The target is molybdenum cofactor guanylyltransferase from Marinomonas.

Target sequence: MACSFSGVVLAGGRAQRMDGVEKGLMLYQGKPMIARVAQAMEGLTKSIVLNVNRQFRDYQELGYPLLHDADEYAERGPLSGLWSALSQASCGHLLVAPCDTPNISSAAFAALLEASQSRPEQIHCLASASGIHPLHAIIPVESALLCLTNRLAESSQNSVLGFYRQHGFAELLWHHEDELLNVNYHDQLTRS

Starting nanobody, numbered sequentially along the chain: QLQLVETGGGLVKPGGSLRLSCVVSGFTVLVYPMAWVRQAPGKELEWVSSILALDGNTYYEDSVKGRFTISTDNAKNTLYLQMSSLKPEDTAVYYCARRGYILDGGKPQFLHWGQGTQVTVSS

Predicted complex (target, then binder):
């Protein structure tokens, strides 16, 4: 691998859609939420892709490459997006975030990258007073893809934490709860 | 340095057989989805076959089912395509690639391409 880090923002699951509207495209302080999350990754990773499964034309206008879920292991919740992103990763480690935390900071991502450099064999994900945030993570690509493929082939379990426990992971404390706030605005979902 | 090197192409009569090989360096064929694709003269790229060696699953385009077999030798980090019952319409340059799911301009793409190897089926 010629580079250490690539990035993905996850927006492909049912939890990333409300009333037929893609959460990632909802505006937060004047900008689509997925674009704010991707912007926080800029300068930290070699590349950034958006994992989306609908409204491709609207997402294309944001200027990032799009990644759809692979047919392999489809409909496995967040694990489908993770498998697809790991299978396509261009660097040795993959930085992951969900599209609905528009306040996430570059500092939070930089801390994950630093934890990975210190213990590169482990998955690292953010944890705060509100609990573990498994989708804010840095993942070693080849070992995680090996582990996840075996788990998906042998089990119907769709738990991200279950996958992490099987692989080996560490929690990185991030006390800035405002950065980890999931944003859902019902009155914003009726735009056409 | 990532490299995929295809070999094994050539001229063969209809009904004949060839085995294509793709030696991979820089990543492990065991864990990544791999594919063979082909391009006939004047035509668009066509997916032929895919394999995920780790779970053992193989996939084939309808026109090659029963005639082509994709496989890997994981110790040699090598992908194969065994082609049998070859037809003139199988004439193409065959490429080894990582199977891609990234959309560029709204079309699926394949990651990391080899140089290709020519297969010509002619009487």
């Amino acid at each position: 691998m010629a580079c250490s880090f690539s990035g993905v923002v996850l927006a492909g699951g049912r939890a990333q859609r409300m009333d037929g509207v893609e959460k990632g495209l909802m505006l937060y302080q004047g900008k689509p939420m997925i674009a704010r999350v991707a912007q926080a990754m800029e300068g930290l990773t070699k590349s950034i892709v958006l994992n989306v499964n609908r409204q491709f034309r609207d997402y294309q206008e944001l200027g990032y490459p799009l990644l759809h879920d692979a047919d392999e292991y489809a409909e496995r919740g967040p694990l489908s997006g993770l498998w697809s992103a790991l299978s396509q990763a261009s660097c040795g480690h993959l930085l992951v975030a969900p599209c609905d935390t528009p306040n996430i900071s570059s500092a939070a991502f930089a801390a994950l990258l630093e934890a990975s450099q210190s213990r590169p064999e482990q998955i690292h994900c953010l944890a705060s007073a509100s609990g573990i945030h498994p989708l804010h993570a840095i993942i070693p690509v080849e070992s995680a893809l090996l582990c996840l493929t075996n788990r998906l082939a042998e089990s119907s379990q769709n738990s991200v934490l279950g996958f992490y426990r099987q692989h080996g992971f560490a929690e990185l404390l991030w006390h800035h709860e405002d950065e980890l706030l999931n944003v859902n605005y019902h009155d914003q979902l009726t735009r056409s | 340095q990532l490299q995929l090197v295809e070999t094994g192409g050539g001229l063969v009569k209809p009904g004949g057989s060839l085995r294509l090989s793709c030696v991979v360096s820089g990543f492990t064929v065991l864990v990544y989805p791999m594919a063979w694709v082909r391009q006939a003269p004047g035509k668009e790229l066509e997916w032929v076959s895919s394999i995920l060696a780790l779970d053992g699953n193989t996939y084939y385009e309808d026109s090659v089912k029963g005639r082509f077999t994709i496989s890997t030798d994981n110790a040699k980090n090598t992908l194969y395509l065994q082609m049998s019952s070859l037809k003139p319409e199988d004439t193409a340059v065959y490429y080894c690639a990582r199977r891609g799911y990234i959309l560029d301009g709204g079309k699926p793409q394949f990651l990391h391409w080899g140089q290709g190897t020519q297969v010509t089926v002619s009487s």

Nothing was measured in a lab: every structure and every outcome here was a computer prediction.

Trial 1 made three mutations in the binder's CDR3: p.Arg99Asn, p.Tyr101Phe and p.Leu103Thr. With these, the nanobody was predicted to bind worse than the starting design. Asn99 kept the backbone hydrogen bond to target Gln88. Tyr101, however, had hydrogen bonded to target His68, Glu72 and Gln88, whereas Phe101 only rested against Val49, Leu67 and Gln88. Thr103 lost the leucine's packing against target Phe56 and His68 and its backbone pairing with Leu66. Either set of losses could have mattered. The starting design remained the template, the best design so far and the base for further mutations.

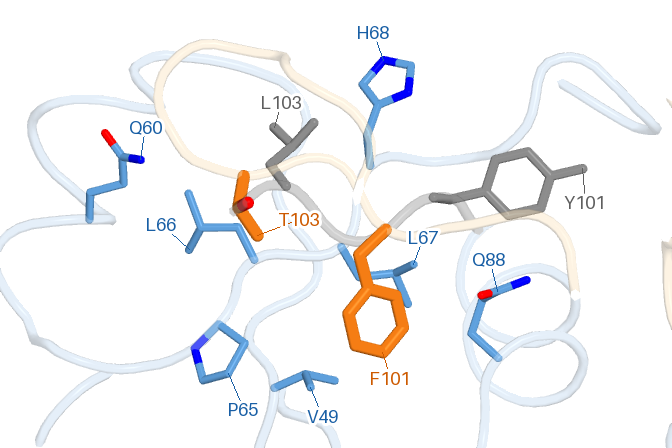
Mutations p.Tyr101Phe and p.Leu103Thr, with old side chains in gray, new ones in orange, and target residues including Leu66, His68 and Gln88 in blue. In every panel, a dashed line is a polar contact in that particular model; the description keeps to bonds found in a majority of the models.

Trial 2 introduced p.Arg99Lys alone, and the predicted binding outlook was positive. Lys99 preserved the backbone hydrogen bond to target Gln88 and added a salt bridge to Glu72 in a target loop, against which binder Tyr101 now packed as well. Arginine and lysine are both positively charged, so the benefit probably came from how the slimmer lysine placed its charge. This variant became the template.

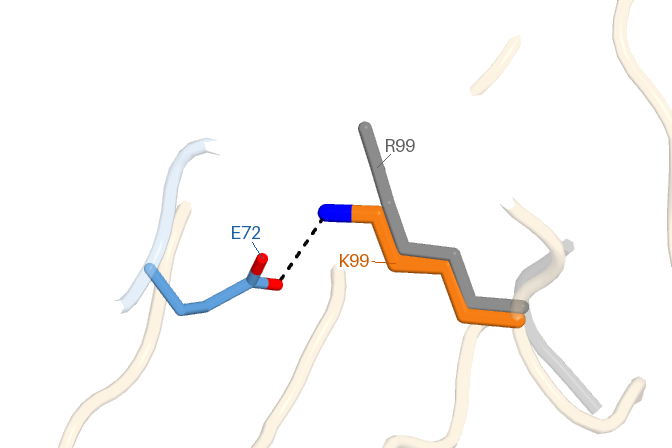
Mutation p.Arg99Lys beside target Glu72.

Trial 3 combined p.Arg98Asp and p.Tyr101Phe in CDR3, and the modelled interaction suffered greatly. Arg98 had hydrogen bonded to the target backbone at Ser87 and Ala89. Aspartate reverses the charge and cannot donate such bonds through its side chain, while phenylalanine lacks the tyrosine hydroxyl. The variant could not be placed reliably on the target, so these explanations remained inferences.

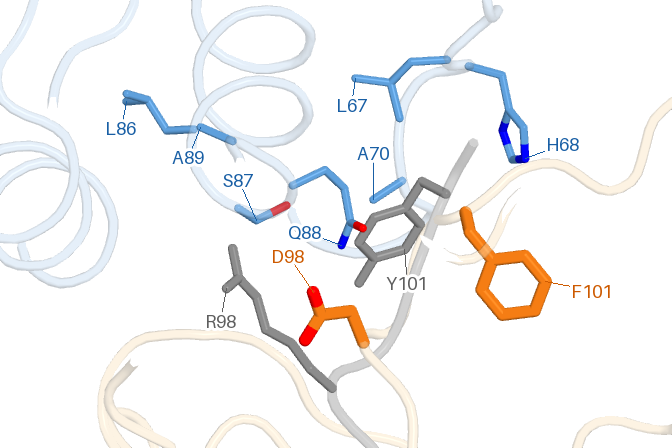
Mutations p.Arg98Asp and p.Tyr101Phe with target His68, Ser87, Gln88 and Ala89.

Trial 4 made p.Val31Ala in CDR1, and the binder was predicted to bind worse. Val31 had lain against Glu142, Leu145 and Leu146 on a target helix. The smaller alanine no longer reached Leu145, and a new contact between binder Leu30 and target Leu146 apparently did not compensate.

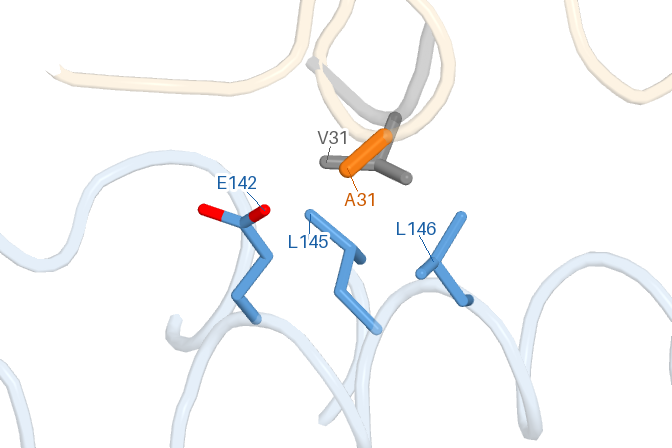
Mutation p.Val31Ala beside target Glu142, Leu145 and Leu146.

Trial 5 joined p.Asp55Trp in CDR2 with p.Tyr101Trp and p.Ile102Lys in CDR3. The computed binding outlook was strongly negative. In the template, Asp55 had hydrogen bonded to target Tyr73, Tyr101 had nestled among target His68, Ala70, Glu72, Trp83 and Gln88, and Ile102 had only grazed the surface. No dependable complex emerged for the variant. Two bulky rings and a new charge may have been hard to accommodate, but no single mutation could be blamed.

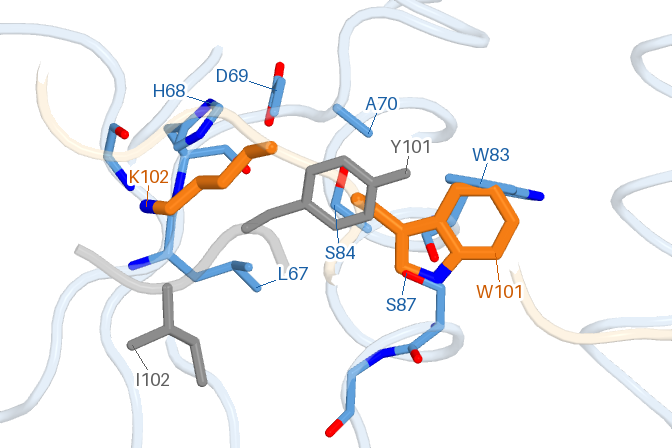
Mutations p.Tyr101Trp and p.Ile102Lys, laid onto the template's pose, with target Leu67, His68, Trp83 and Gln88.

Trial 6 paired p.Val31Pro with p.Gly100Arg in CDR3, and the predicted interaction suffered badly. Pro31 still touched target Leu145 and Leu146 but lost Glu142. Arg100, like the glycine, merely brushed target Gln88, and binder Leu103 gained packing against target Leu66. These modest shifts did not explain so large a drop. Adding a proline and removing a glycine both restrict the backbone, so loop strain was one possibility.

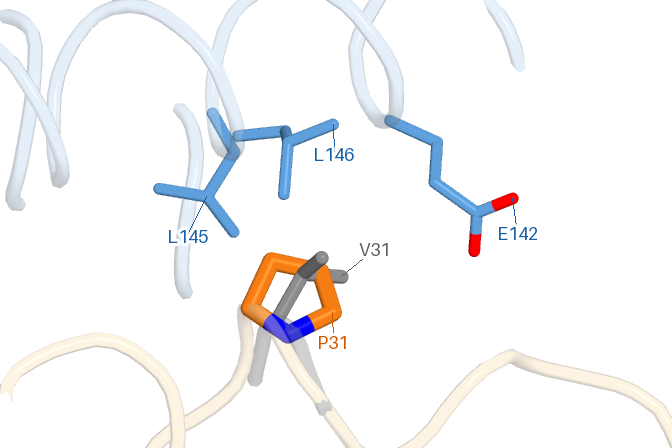
Mutation p.Val31Pro with target Glu142, Leu145 and Leu146.

Trial 7 made p.Tyr32Phe in CDR1 together with p.Gly100Lys, and the binder was expected to bind about as well as the template. Phe32 kept the tyrosine's contacts with target Ser87 and Leu145 and added Val141 and Glu142, while Lys100 hardly engaged Gln88. Elsewhere, binder Asp104 gained packing against target Pro65, but binder Val31, Tyr101 and Leu103 lost theirs against Glu142, Glu72 and Phe56, respectively. Gains and losses may have cancelled, and neither mutation was kept.

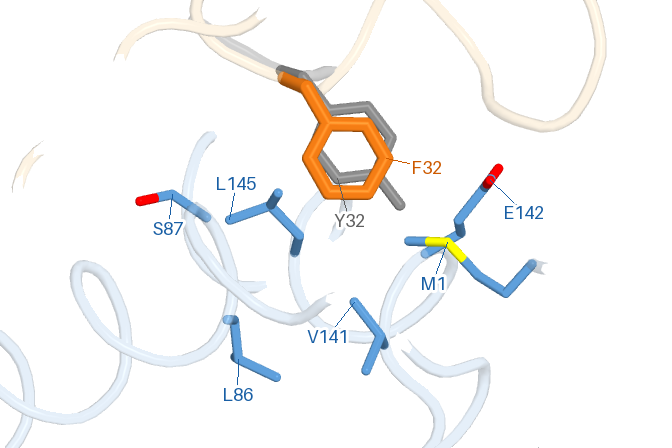
Mutation p.Tyr32Phe among target Ser87, Val141, Glu142 and Leu145.

Trial 8 combined p.Leu54Tyr in CDR2 with p.Ile102Asn, and the predicted binding outlook was very poor. Leu54 had fitted against Leu146, Thr149 and Asn150 on the target helix, while Ile102 had sat loosely by target Leu67 and its neighbours. The variant's position on the target was uncertain. Tyrosine may have been too large for the helix face, or asparagine too polar for its mostly nonpolar surroundings.

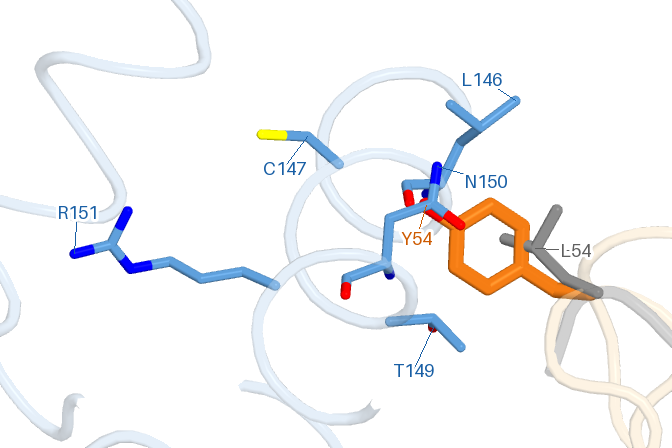
Mutation p.Leu54Tyr, laid onto the template's pose, with target Leu146, Thr149 and Asn150.

Trial 9 introduced p.Val31Ile, p.Asp55Gly and p.Gly100Ala, and the modelled interaction suffered severely. Ile31 retained target Glu142 and Leu146 but lost Leu145. Gly55 gave up the hydrogen bond to target Tyr73 and only skimmed Thr149 and Ala153, and Ala100 remained at the fringe of Gln88. New packing of binder Leu52 against target Glu72, and of Leu103 against target Leu66, was evidently not enough. Gaining a glycine in one loop and losing one in another may also have changed their flexibility.

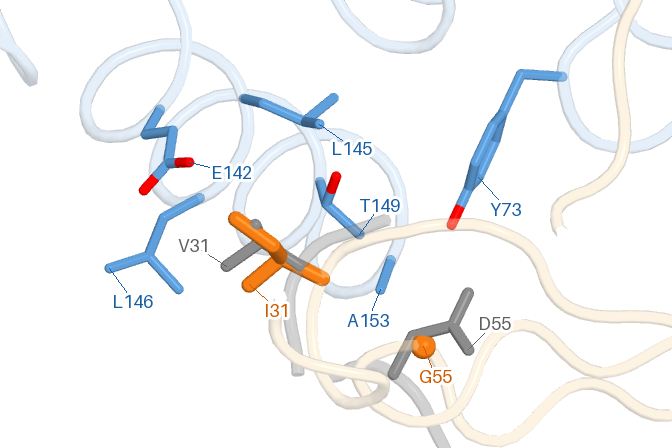
Mutations p.Val31Ile and p.Asp55Gly with target Tyr73, Leu145, Thr149 and Ala153.

Trial 10 made p.Gly100Leu and p.Tyr101Lys, after which the nanobody was predicted to bind far worse. Gly100 had offered little direct contact, but Tyr101 had supplied both packing and hydrogen bonds around target His68, Glu72 and Gln88. A flexible lysine probably substituted poorly for that flat ring, though the leucine could also have distorted the loop. The predicted complex was too uncertain to reveal new contacts.

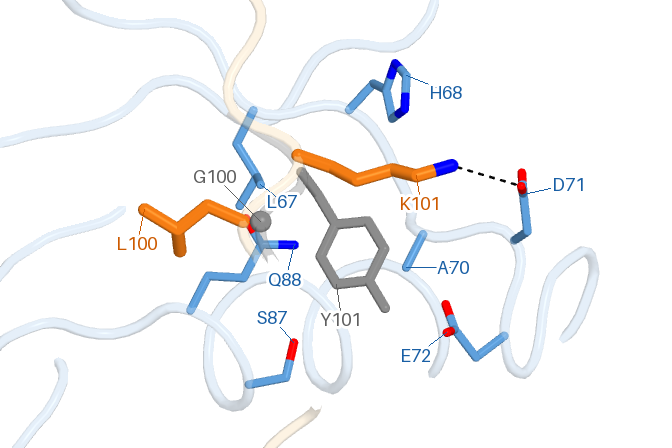
Mutations p.Gly100Leu and p.Tyr101Lys near target His68, Glu72 and Gln88.

Trial 11 tested p.Arg98Ser alone, and the computed binding outlook was sharply negative. No trustworthy arrangement on the target was found. Serine is probably too short to reproduce the arginine's hydrogen bonds to the backbone of target Ser87 and Ala89. Unlike trial 3, this result tied the damage to position 98 itself.

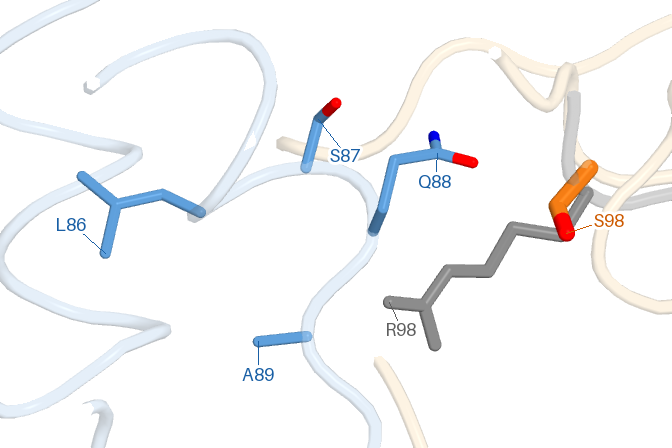
Mutation p.Arg98Ser beside target Ser87, Gln88 and Ala89.

Trial 12 paired p.Tyr32Phe with p.Asp55Leu, and the predicted interaction benefited. Phe32 again added target Val141 and Glu142 to its contacts. Leu55 traded the aspartate's hydrogen bond with target Tyr73 for packing against Thr149 and Ala153, whose methyl groups suit a nonpolar partner. Binder His112 also met target Ser90, while binder Val31, Leu54 and Tyr101 lost packing against Glu142, Asn150 and Glu72, respectively. Comparison with trial 7 hinted that Leu55 helped, but neither mutation was tested alone. Both entered the template.

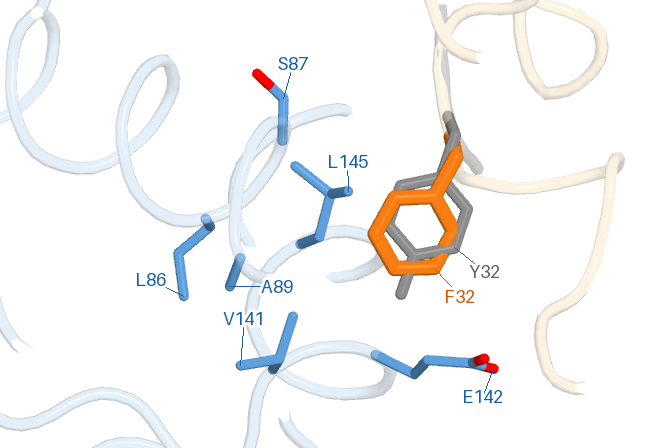
Mutation p.Tyr32Phe with target Ser87, Val141, Glu142 and Leu145.

Trial 13 made p.Leu54Ile, and the binder was predicted to bind worse than the new template. Both side chains touched target Leu146 and Thr149, so the contacts did not explain the decline. Isoleucine branches closer to the backbone and may have fitted less comfortably.

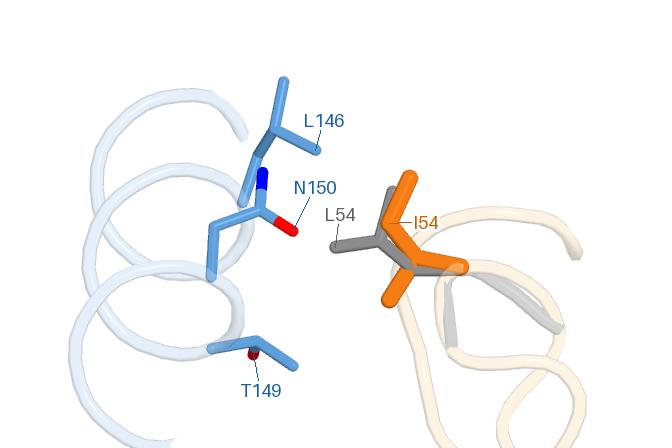
Mutation p.Leu54Ile beside target Leu146, Thr149 and Asn150.

Trial 14 restored an original residue with p.Lys99Arg, and the modelled binding outlook was negative. This time arginine formed the salt bridge to target Glu72 but lost the backbone hydrogen bond to Gln88. In the starting design it had done the opposite. Together with trial 2, this suggested that lysine's advantage lay in holding both at once.

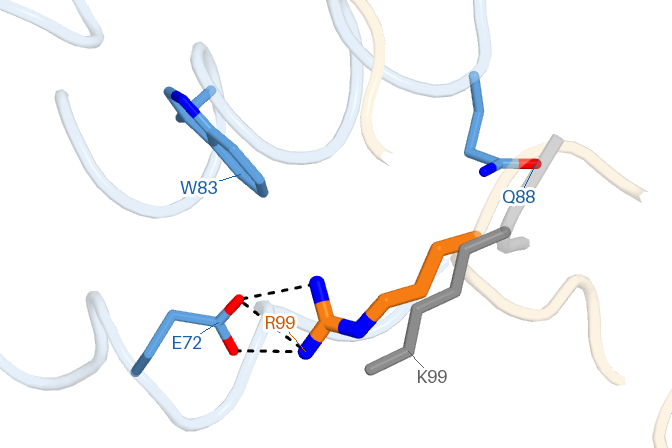
Mutation p.Lys99Arg with target Glu72, Trp83 and Gln88.

Trial 15 applied p.Leu54Ile and p.Lys99Arg together, and the computed interaction suffered heavily. Ile54 still lay against target Leu146 and Thr149, while Arg99 kept the bond to target Gln88 and lost the salt bridge to Glu72. Arginine again managed only one of lysine's two interactions, and the costs of the two mutations appeared to accumulate.

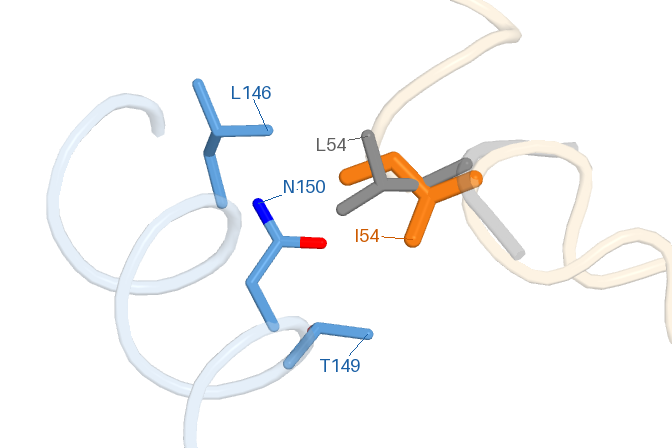
Mutation p.Leu54Ile with target Leu146, Thr149 and Asn150.

Trial 16 made p.Asp104Ile, p.Pro108Arg and p.Leu111Ala in CDR3, and the binder was predicted to bind better. Asp104 had made no lasting contact in the template, whereas Ile104 settled against the nonpolar ring of target Pro65. Position 108 had no stable partner before or after, and Ala111 lost most of the leucine's contact with target Gln88. Binder Leu2, Val31 and Leu103 gained packing against target Ser90, Glu142 and Leu66, respectively. Meanwhile, binder Pro33 lost target Ser87, and Tyr101 lost its backbone pairing with target His68 and its packing against Ala70. The new hydrophobic contact was a plausible contributor, but the three effects could not be separated. All three mutations joined the template.

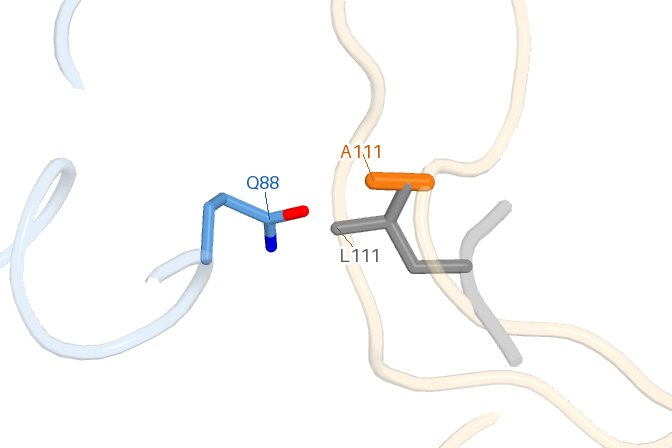
Mutation p.Leu111Ala beside target Gln88.

Trial 17 introduced p.Arg98Leu, and the predicted binding outlook was strongly negative. The hydrogen bonds to the backbone of target Ser87 and Ala89 disappeared, leaving only glancing contact with Ser87 and Gln88. Nonpolar bulk apparently could not replace a long hydrogen bond donor, and the template stayed unchanged.

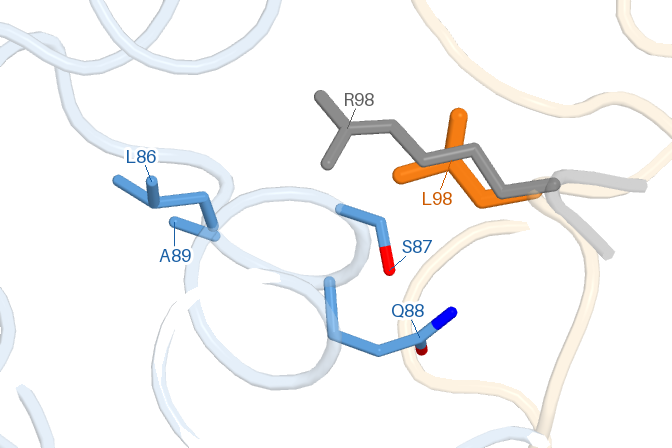
Mutation p.Arg98Leu with target Ser87, Gln88 and Ala89.

The best design overall came from trial 16 and was predicted to bind far better than the starting nanobody, with a confidently modelled interface. It carried p.Tyr32Phe, p.Asp55Leu, p.Arg99Lys, p.Asp104Ile, p.Pro108Arg and p.Leu111Ala.

Final sequence: QLQLVETGGGLVKPGGSLRLSCVVSGFTVLVFPMAWVRQAPGKELEWVSSILALLGNTYYEDSVKGRFTISTDNAKNTLYLQMSSLKPEDTAVYYCARKGYILIGGKRQFAHWGQGTQVTVSS

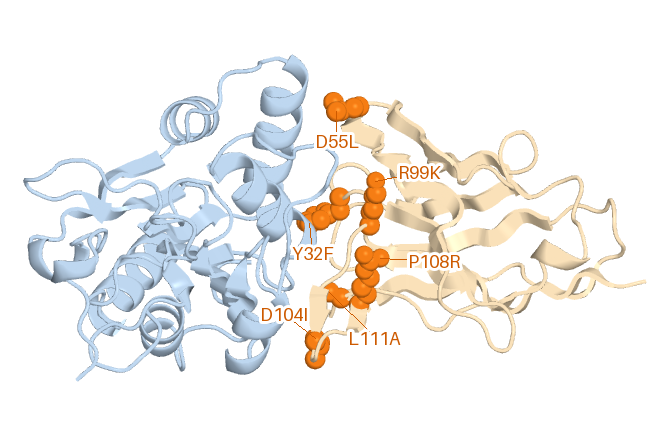
The whole final complex, with the target in pale blue, the binder in pale orange and the side chains that differ from the start as orange spheres.

For this target, the predictions favored a binder with specific polar anchors supported by nonpolar packing. The clearest preferences were in CDR3: arginine at 98 to bond with the backbone of target Ser87 and Ala89, and lysine at 99 to engage both Glu72 and Gln88. Binder Tyr101 against target His68, Leu103 against Phe56 and Leu66, and Ile104 against Pro65 extended that grip, although these positions were only changed alongside others. Along the target helix from Val141 to Ala153, the favored binder residues were hydrophobic: valine at 31 and leucine at 54, each supported by a single mutation, and phenylalanine at 32 with leucine at 55, supported as a pair.

The predictions argued against replacing binder Arg98, shrinking Val31, or making even the conservative swaps to isoleucine at 54 and arginine at 99. Every combination that replaced Tyr101 fared worse, and none that replaced Gly100 improved on its template, so keeping both was the safer reading of the models.